The surface this binder covers is largely greasy. Tryptophans and phenylalanines sit among smaller hydrophobic residues, bordered on one side by the exposed edge of a strand and on another by a loop carrying acidic residues. It belongs to a suppressor of fused domain protein from a *Cellulomonas* bacterium, and the binder is a 65-residue helical miniprotein. Everything here, structures and binding effects alike, is predicted by computation, and nothing has been measured.

Target sequence: MAYAPGRAFGSVLQGCSAYRAGDHWHYVTYGLSNLFDDDEGDNDGFSGWGYELTWRVRDAGAEGEAPGWPFTVLQRVAKWASDAGVLLADGSFFTIGSSITGHPHSDGPETPLNGVLLVADPELGEIHTPNGRVQFLQLVGIGPETFARLEADAAAVTDQMRQEDALLVTVVGG

Starting binder sequence: ESELLKEKKKEARDLISKNREKIRSNPSAVMKELQKISNGLTFDELVELHKFIRKIIKKVKKEAR

Backbone model:
């Protein structure tokens, strides 16, 4: 699927909500953990590894409403993760194209951030459902320097980032 | 396929083979190690690695009959 700037492919924002959280927006998916639950039972090795994705975003260019680009990125990540049964957890990190906003192919702002670190959402944590445990994994936009530091010592770098900003808000725009 | 992805696939296969019993009974620690192996990739590479991992885990669970 090719993503065109200014358009969200098949996006109806179903299964993802944005909540105002002080000076940023907190995006939360729902229903994603059900997409990993294969009723055939032959993938039980992944039982209890269900997750939802969250993202705390401050976009200086946004004008009082939640920017749309995080919904698009979350839906893409969720779809690809679900299709392949990608095992994501607190401490996962990877690069995601040329930027986390999809610029210039999206309406998101230009940013040097091209990678993602996943952390347990500092407020949502995890929940237990009749279908098993569900973790809320928060995306944190990172640049190439932080990515390289994570490759060298992920635990220390992550701890330092939390000390600098307990909510790990991704800042873009401006 | 990159050389890094090839290395990660081999590492994941070896880990799973070494821990067949844990995969069947108490997979949490093995899954944590697999997640660590998967770090540092592009998202496309991560997807490919997990397709590979799931195939191997299915084989291990099928053998446990």
């Amino acid at each position: 699927m090719a993503y065109a700037p200014g358009r969200a492919f098949g996006s109806v924002l179903q299964g993802c909500s944005a909540y105002r959280a002080g000076d940023h927006w907190h995006y939360v998916t729902y229903g994603l953990s059900n997409l990993f639950d294969d009723d055939e039972g032959d993938n039980d090795g992944f039982s209890g590894w269900g997750y939802e994705l969250t993202w705390r975003v401050r976009d200086a260019g946004a004008e009082g409403e939640a920017p749309g680009w995080p919904f698009t990125v979350l839906q893409r990540v969720a779809k690809w993760a679900s299709d392949a049964g990608v095992l994501l957890a607190d401490g996962s990190f990877f690069t995601i194209g040329s930027s986390i906003t999809g610029h210039p192919h999206s309406d998101g702002p230009e940013t040097p951030l091209n990678g993602v670190l996943l952390v347990a959402d500092p407020e949502l944590g995890e929940i237990h459902t009749p279908n098993g445990r569900v973790q809320f994994l928060q995306l944190v936009g990172i640049g190439p320097e932080t990515f390289a530091r994570l490759e060298a010592d992920a635990a220390a770098v992550t701890d330092q980032m939390r000390q600098e900003d307990a909510l790990l808000v991704t800042v873009v725009g401006g | 396929e990159s050389e890094l992805l090839k290395e990660k696939k081999k590492e994941a296969r070896d880990l799973i083979s070494k821990n067949r019993e844990k995969i069947r009974s108490n997979p949490s620690a093995v899954m944590k190690e697999l997640q660590k192996i998967s770090n540092g990739l592009t998202f496309d590479e991560l997807v490919e690695l997990h397709k590979f991992i799931r195939k191997i885990i299915k084989k291990v669970k099928k053998e446990a009959r």

In the starting model, binder helices 2 and 3 lie against the target, and the loop between them runs along the strand edge at Gly91 to Thr95. Each variant below is compared with the working design, meaning the best one so far.

Statement: F43W, near the start of binder helix 3, would impair recognition of the target. True?

Result: True, recognition is predicted to be impaired, and by a large margin. The working design keeps Phe43. That Phe packs on the target's Val77, Trp80 and Phe94, while its backbone hydrogen-bonds with the backbone of Thr95. Trp43 keeps the backbone bond and reaches Ala81, Val86, Leu88 and Ile96, but loses Val77, and the binder's Val47 loses Trp80. Trp is probably too large for this site, despite its extra contacts.

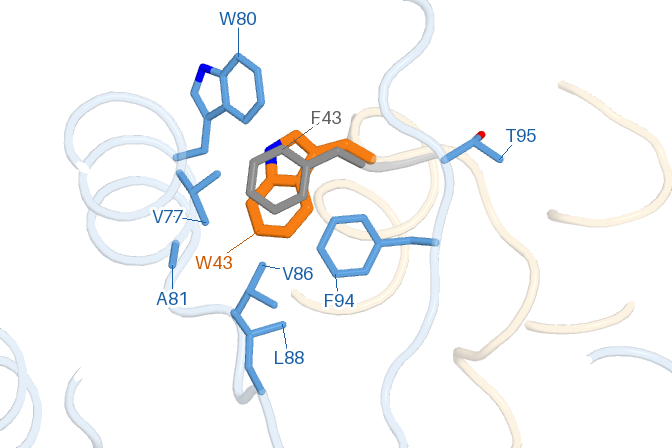
F43W, with the old side chain in gray, the new one in orange and target residues including Val77, Trp80 and Phe94 in blue. These views use one predicted model apiece and draw its polar contacts as dashes; the description keeps to bonds found in a majority of the models.

Estimate whether G40M, in the binder's loop, improves, impairs or maintains binding.

Result: It likely impairs binding, and severely, so Gly40 stays. Gly40 shares a backbone-to-backbone hydrogen bond with the target's Phe93. With Met40, the model finds no reliable placement for the residue against the target. Glycine has no side chain, so a likely reason is that Met brings bulk to a spot where the two backbones need to be close.

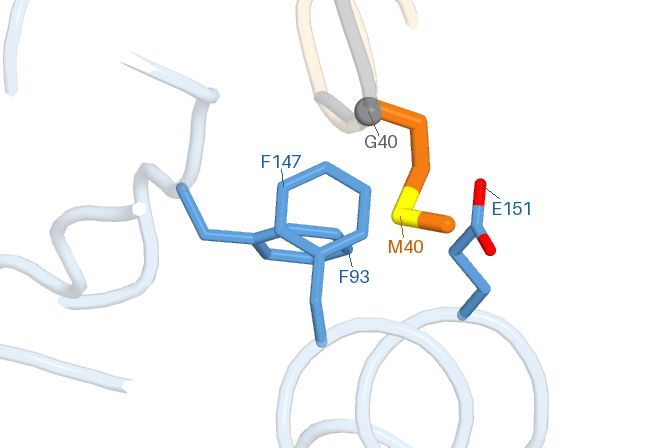
G40M, laid onto the earlier design's pose, with the target's Phe93, Phe147 and Glu151.

Does K32A, on binder helix 2, render the binder less effective at binding the target?

Result: No, it is predicted to be more effective, and K32A joins the working design. Lys32 makes only a marginal contact with the target's Trp49, and Ala32 makes no lasting one in this model. The gains appear elsewhere: the binder's Phe43 now also touches Ala81, and its Lys58 touches Asp44. Perhaps a long charged side chain was simply of little use beside a tryptophan, though the contacts don't settle it.

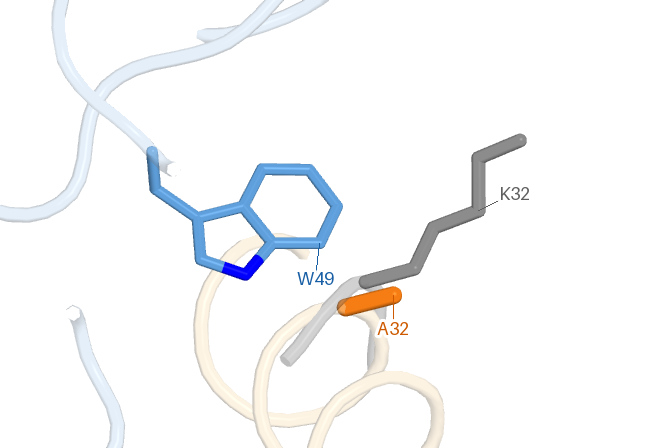
K32A, beside the target's Trp49.

Does the L46I variant, changed on binder helix 3, show enhanced affinity over the working design?

Result: No, predicted affinity is strongly diminished, and Leu46 is retained. Leu46 packs on the target's Val86 and Phe94, whereas Ile46 has no dependable placement in the model. The two side chains are equally greasy and the same size, but Ile branches closer to the backbone. That suggests shape matters here as well as hydrophobicity.

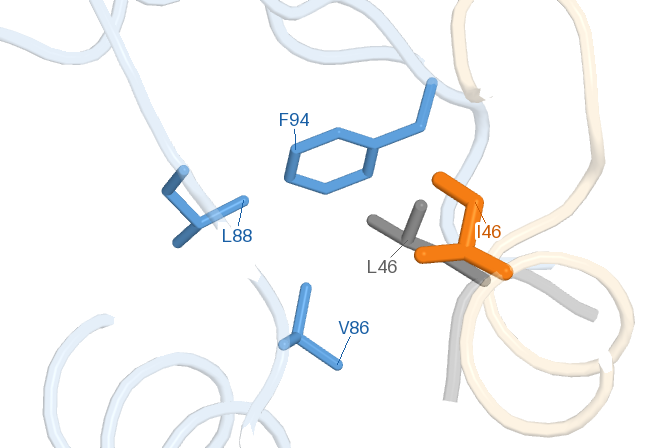
L46I, with the target's Val86, Leu88 and Phe94.

I'm sorry to bother you, but could you say whether D44E, on binder helix 3, is a favourable change for binding the target?

Result: Yes, it is predicted to be favourable, and the working design now carries K32A/D44E. Asp44 has no lasting contact with the target, while Glu44 packs against Trp80. The charge is unchanged and the side chain is slightly longer, so extra reach is the probable benefit.

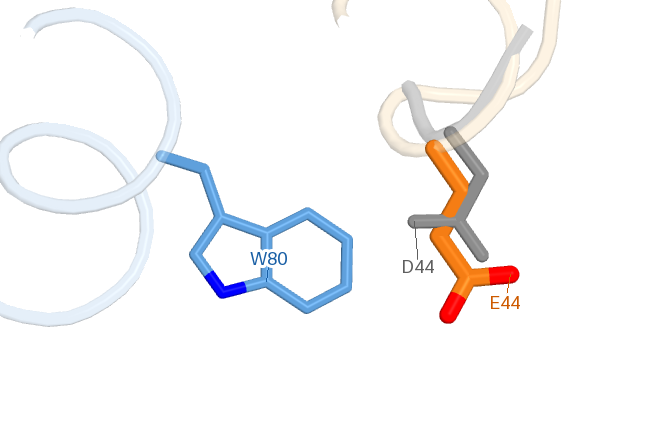
D44E, near the target's Trp80.

I'm worried V47F, on binder helix 3, might wreck binding. Should I be?

Result: Yes, binding is predicted to worsen greatly, so Val47 remains. Val47 packs on the target's Trp80 and Ala84. Phe47 keeps Trp80 but exchanges Ala84 for Asp83. The binder's Leu46 gains Trp80, and two new hydrogen bonds form: Phe43's backbone to Trp80, and His50's side chain to the backbone of Asp83. Meanwhile helix 2 loosens its hold, as Pro27 loses Gly45 and Gln35 loses Leu87 and Ala89. The larger ring probably forces the neighbouring contacts to shift.

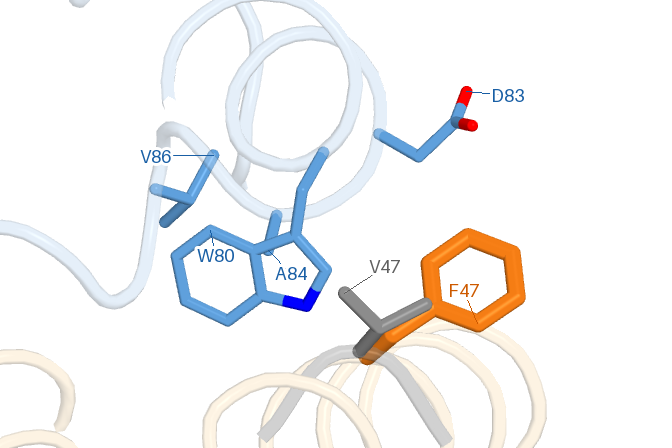
V47F, with the target's Trp80, Asp83, Ala84 and Val86.

Statement: I53Q, further along binder helix 3, would impair recognition of the target. True?

Result: True, recognition is predicted to be heavily impaired, and Ile53 stays. Its only direct contact is a faint one with the target's Phe46, which Gln53 gives up. Around it, the binder's Arg54 loses Gly85 altogether, both packing and hydrogen bond, and Phe43 loses Ala81. New hydrogen bonds from Gln35 to the backbone of Gly91 and from Lys61 to that of Asp44 don't make up for this. Putting a polar group in place of a greasy one may be the cause, but so small a direct contact hardly explains so large a drop.

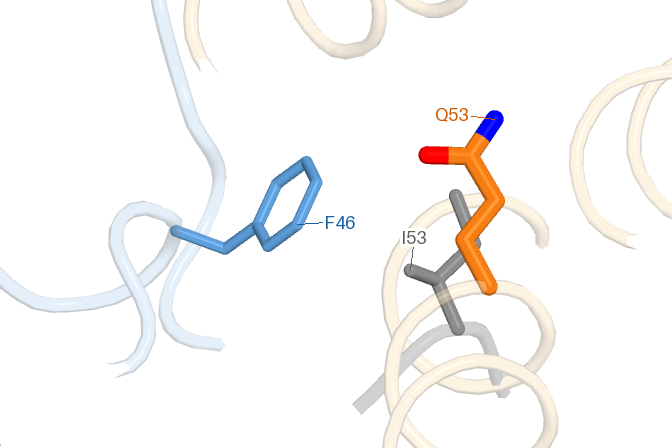
I53Q, near the target's Phe46.

Estimate whether H50W, on binder helix 3, improves, impairs or maintains binding.

Result: It likely improves binding, and the working design becomes K32A/D44E/H50W. His50 packs on the target's Val86 and Leu87 and hydrogen-bonds to the backbone of Leu87. Trp50 gives up that bond but keeps both packing contacts and adds Phe46. A broad aromatic surface seems to suit this greasy patch better than a smaller, more polar ring.

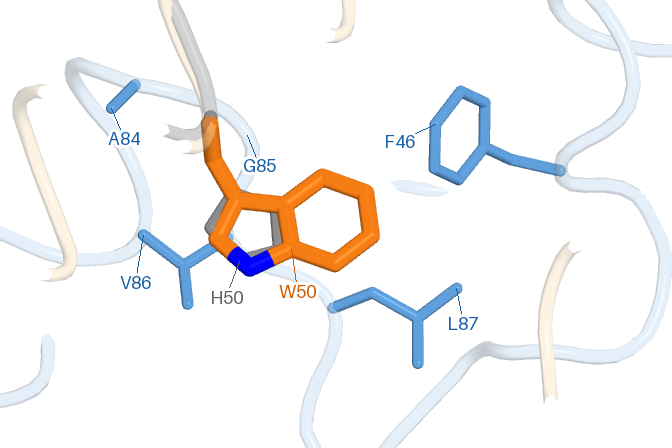
H50W, with the target's Phe46, Ala84, Gly85, Val86 and Leu87.

Does I57K, toward the end of binder helix 3, render the binder less effective at binding the target?

Result: Yes, it is predicted to be less effective, so Ile57 is kept. Ile57 packs on the target's Asp44 and Phe46, and Lys57 holds only Asp44. The binder's Arg54 also loses Phe46 and its hydrogen bond to the backbone of Gly85, and Met31 loses Gly45. Lys and Asp carry opposite charges, but that attraction apparently doesn't repay the lost greasy contact.

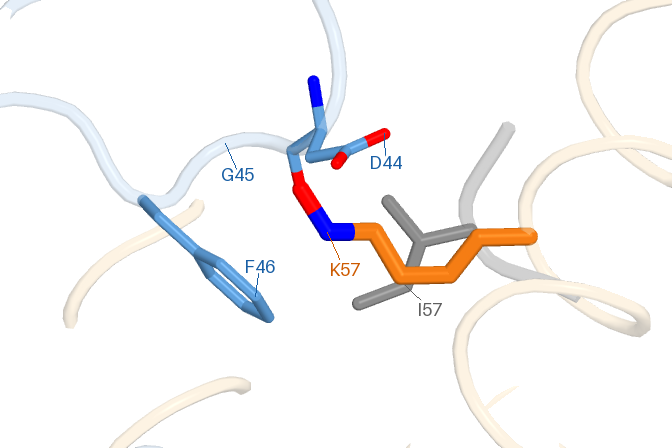
I57K, with the target's Asp44, Gly45 and Phe46.

Does the M31W variant, changed on binder helix 2, show enhanced affinity over the working design?

Result: No, predicted affinity is comparable, and the working design keeps Met31. Both side chains pack on the target's Gly45, Phe46, Trp49 and Leu87. Trp31 adds a hydrogen bond to the backbone of Gly45, and the binder's Arg54 gains a salt bridge with Asp44. Against that, Pro27 loses Gly45 and Phe43 loses Ala81. Met and Trp are both large and greasy, which may be all this site asks for.

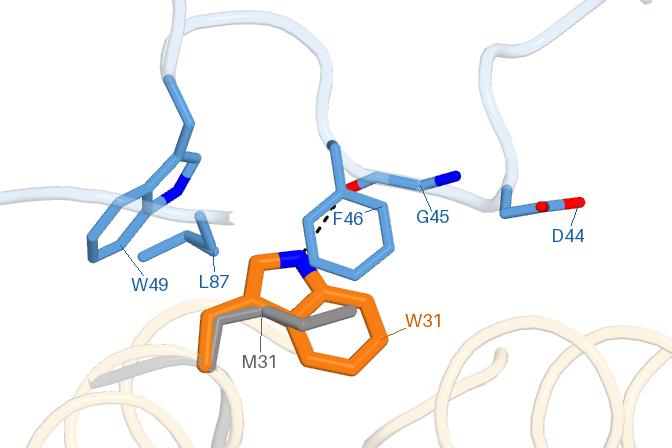
M31W, with the target's Asp44, Gly45, Phe46, Trp49 and Leu87.

I'm sorry to bother you, but could you say whether F43L, at the helix 3 position tested earlier with Trp, is a favourable change for binding the target?

Result: Neutral, with no clear predicted gain or harm, so Phe43 stays. Leu43 still packs on the target's Val77, Trp80 and Phe94 and keeps the backbone bond with Thr95. It swaps Ala81 for Ile96, and the binder's Arg54 gains a hydrogen bond to the backbone of Ala84. This site seems to accept a smaller greasy side chain more readily than a larger one.

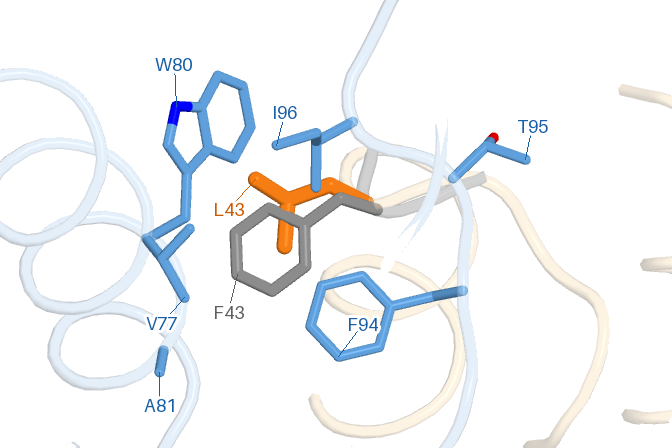
F43L, with target residues including Val77, Trp80, Phe94 and Ile96.

I'm worried L41I, in the binder's loop, might wreck binding. Should I be?

Result: No, it seems to leave predicted binding alone, and Leu41 is retained. This residue meets the target through its backbone, which hydrogen-bonds with the backbone of Thr95 in both versions. Neither side chain has a listed target contact, and the one change is that the binder's Phe43 gains Ile96. Leu and Ile are alike in size and greasiness, which fits the flat result.

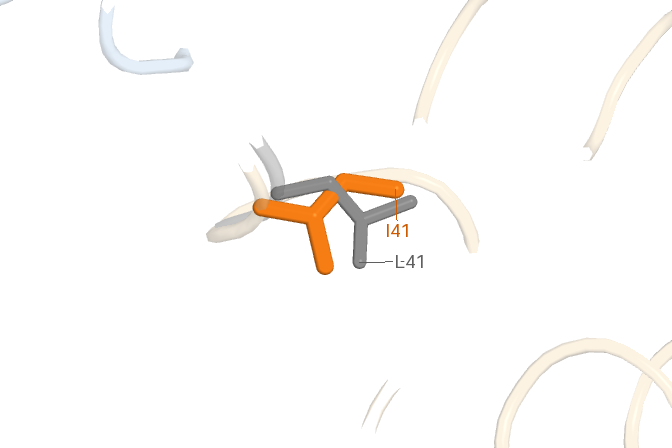
L41I, where no target residue is close enough to be drawn.

Statement: N39H, at the binder's loop, would impair recognition of the target. True?

Result: True, recognition is predicted to be badly impaired, so Asn39 stays. Its side chain hydrogen-bonds to the backbone of the target's Gly91 and Phe93, and it packs on Ser92 and Phe93. His39 has no trustworthy placement in the model. His can also form hydrogen bonds, but it is bulkier, and perhaps cannot take Asn's place along the strand.

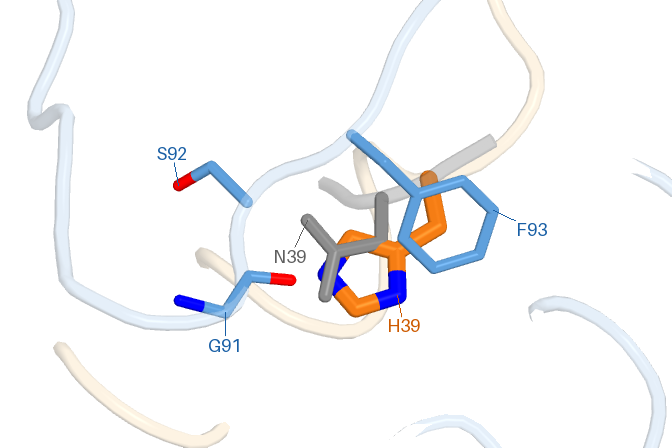
N39H, with the target's Gly91, Ser92 and Phe93.

Estimate whether L41F, in the same loop, improves, impairs or maintains binding.

Result: It likely impairs binding, and Leu41 remains. The backbone hydrogen bond with the target's Thr95 survives, and no target contact is listed as gained or lost, so the contacts don't explain the drop. Phe is bulkier than Leu or Ile, which may be what the loop tolerates poorly.

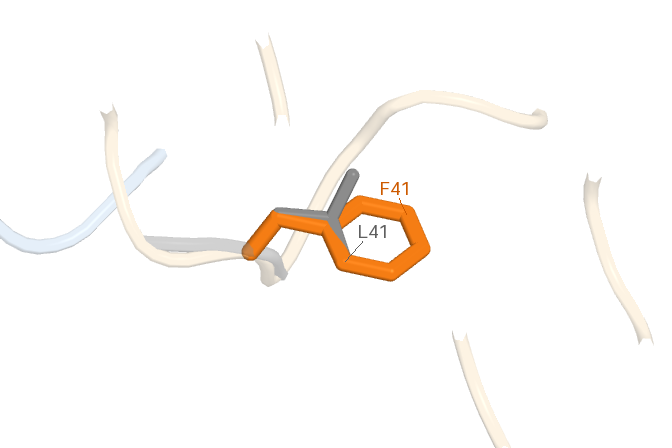
L41F, where no target residue is close enough to be drawn.

Does N39P, at the loop position tried before with His, render the binder less effective at binding the target?

Result: Yes, it is predicted to be far less effective, and Asn39 is kept. As with His39, the model gives Pro39 no credible position, so Asn39's contacts with the target's Gly91, Ser92 and Phe93 can't be counted on. The side chain of Pro has no polar group, so it cannot replace Asn's hydrogen bonds.

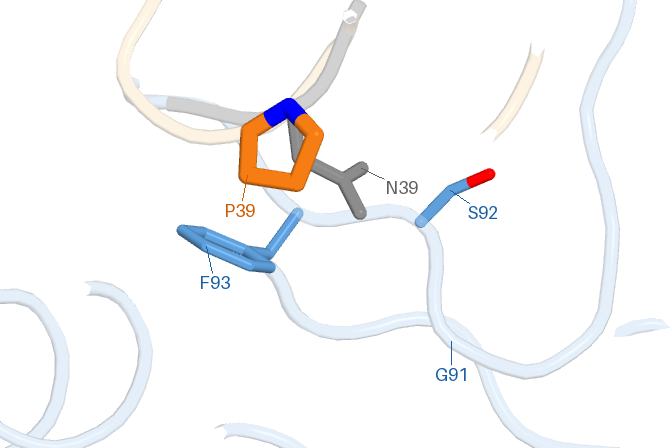
N39P, laid onto the earlier design's pose, with the target's Gly91, Ser92 and Phe93.

Does the Q35V variant, changed on binder helix 2, show enhanced affinity over the working design?

Result: No, predicted affinity is comparable, and Gln35 stays. Gln35 packs on the target's Leu87, Ala89 and Ser92 and hydrogen-bonds to Ser92. Val35 drops that bond and packs on Trp49, Leu87 and Leu88 instead. Elsewhere, the binder's Trp50 loses Phe46 and Lys61 loses a salt bridge with Asp42. The new greasy contacts may roughly offset what is lost.

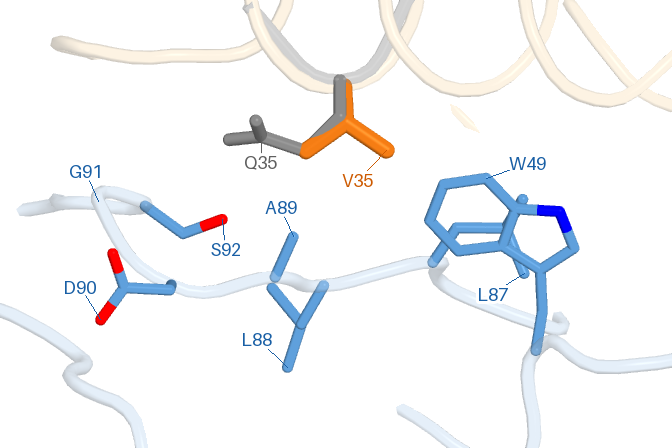
Q35V, with target residues including Trp49, Leu87, Leu88 and Ser92.

The best design overall is therefore K32A/D44E/H50W, predicted to bind far better than the starting binder.

Final binder sequence: ESELLKEKKKEARDLISKNREKIRSNPSAVMAELQKISNGLTFEELVELWKFIRKIIKKVKKEAR

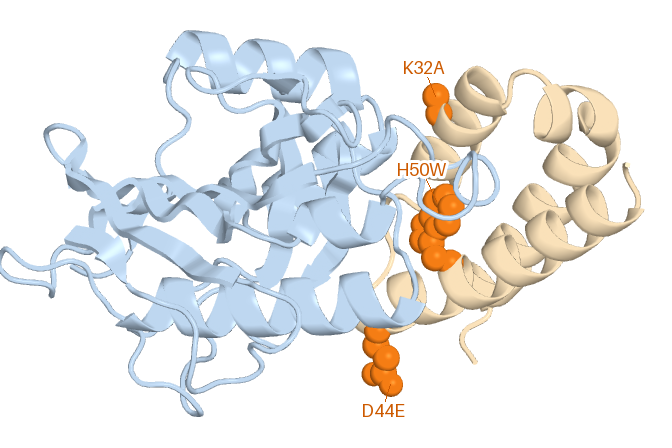
The whole final complex, target in pale blue and binder in pale orange, with the side chains that differ from the start as orange spheres.

What does this target want from a binder? The predictions favour a greasy face on helix 3. Position 43 suits Phe or Leu but not Trp, position 46 wants Leu rather than Ile, and position 47 wants a small Val rather than Phe. Further along, position 50 gains from a broad Trp against Phe46, Val86 and Leu87, while Ile is favoured over Gln at 53 and over Lys at 57.

The loop is less forgiving. Asn39 and Gly40 look best left alone beside the strand edge, and position 41 accepts Leu or Ile but not Phe. Helix 2 is more flexible: Met or Trp serves at 31, and Gln or Val at 35. Ala at 32 and Glu at 44 are each predicted to help, but their reasons are less certain. In the final model Ala32 does touch Trp49, while Glu44's contact with Trp80 is no longer listed. Above all, avoid bulk in the loop and polar or charged replacements at 53 and 57.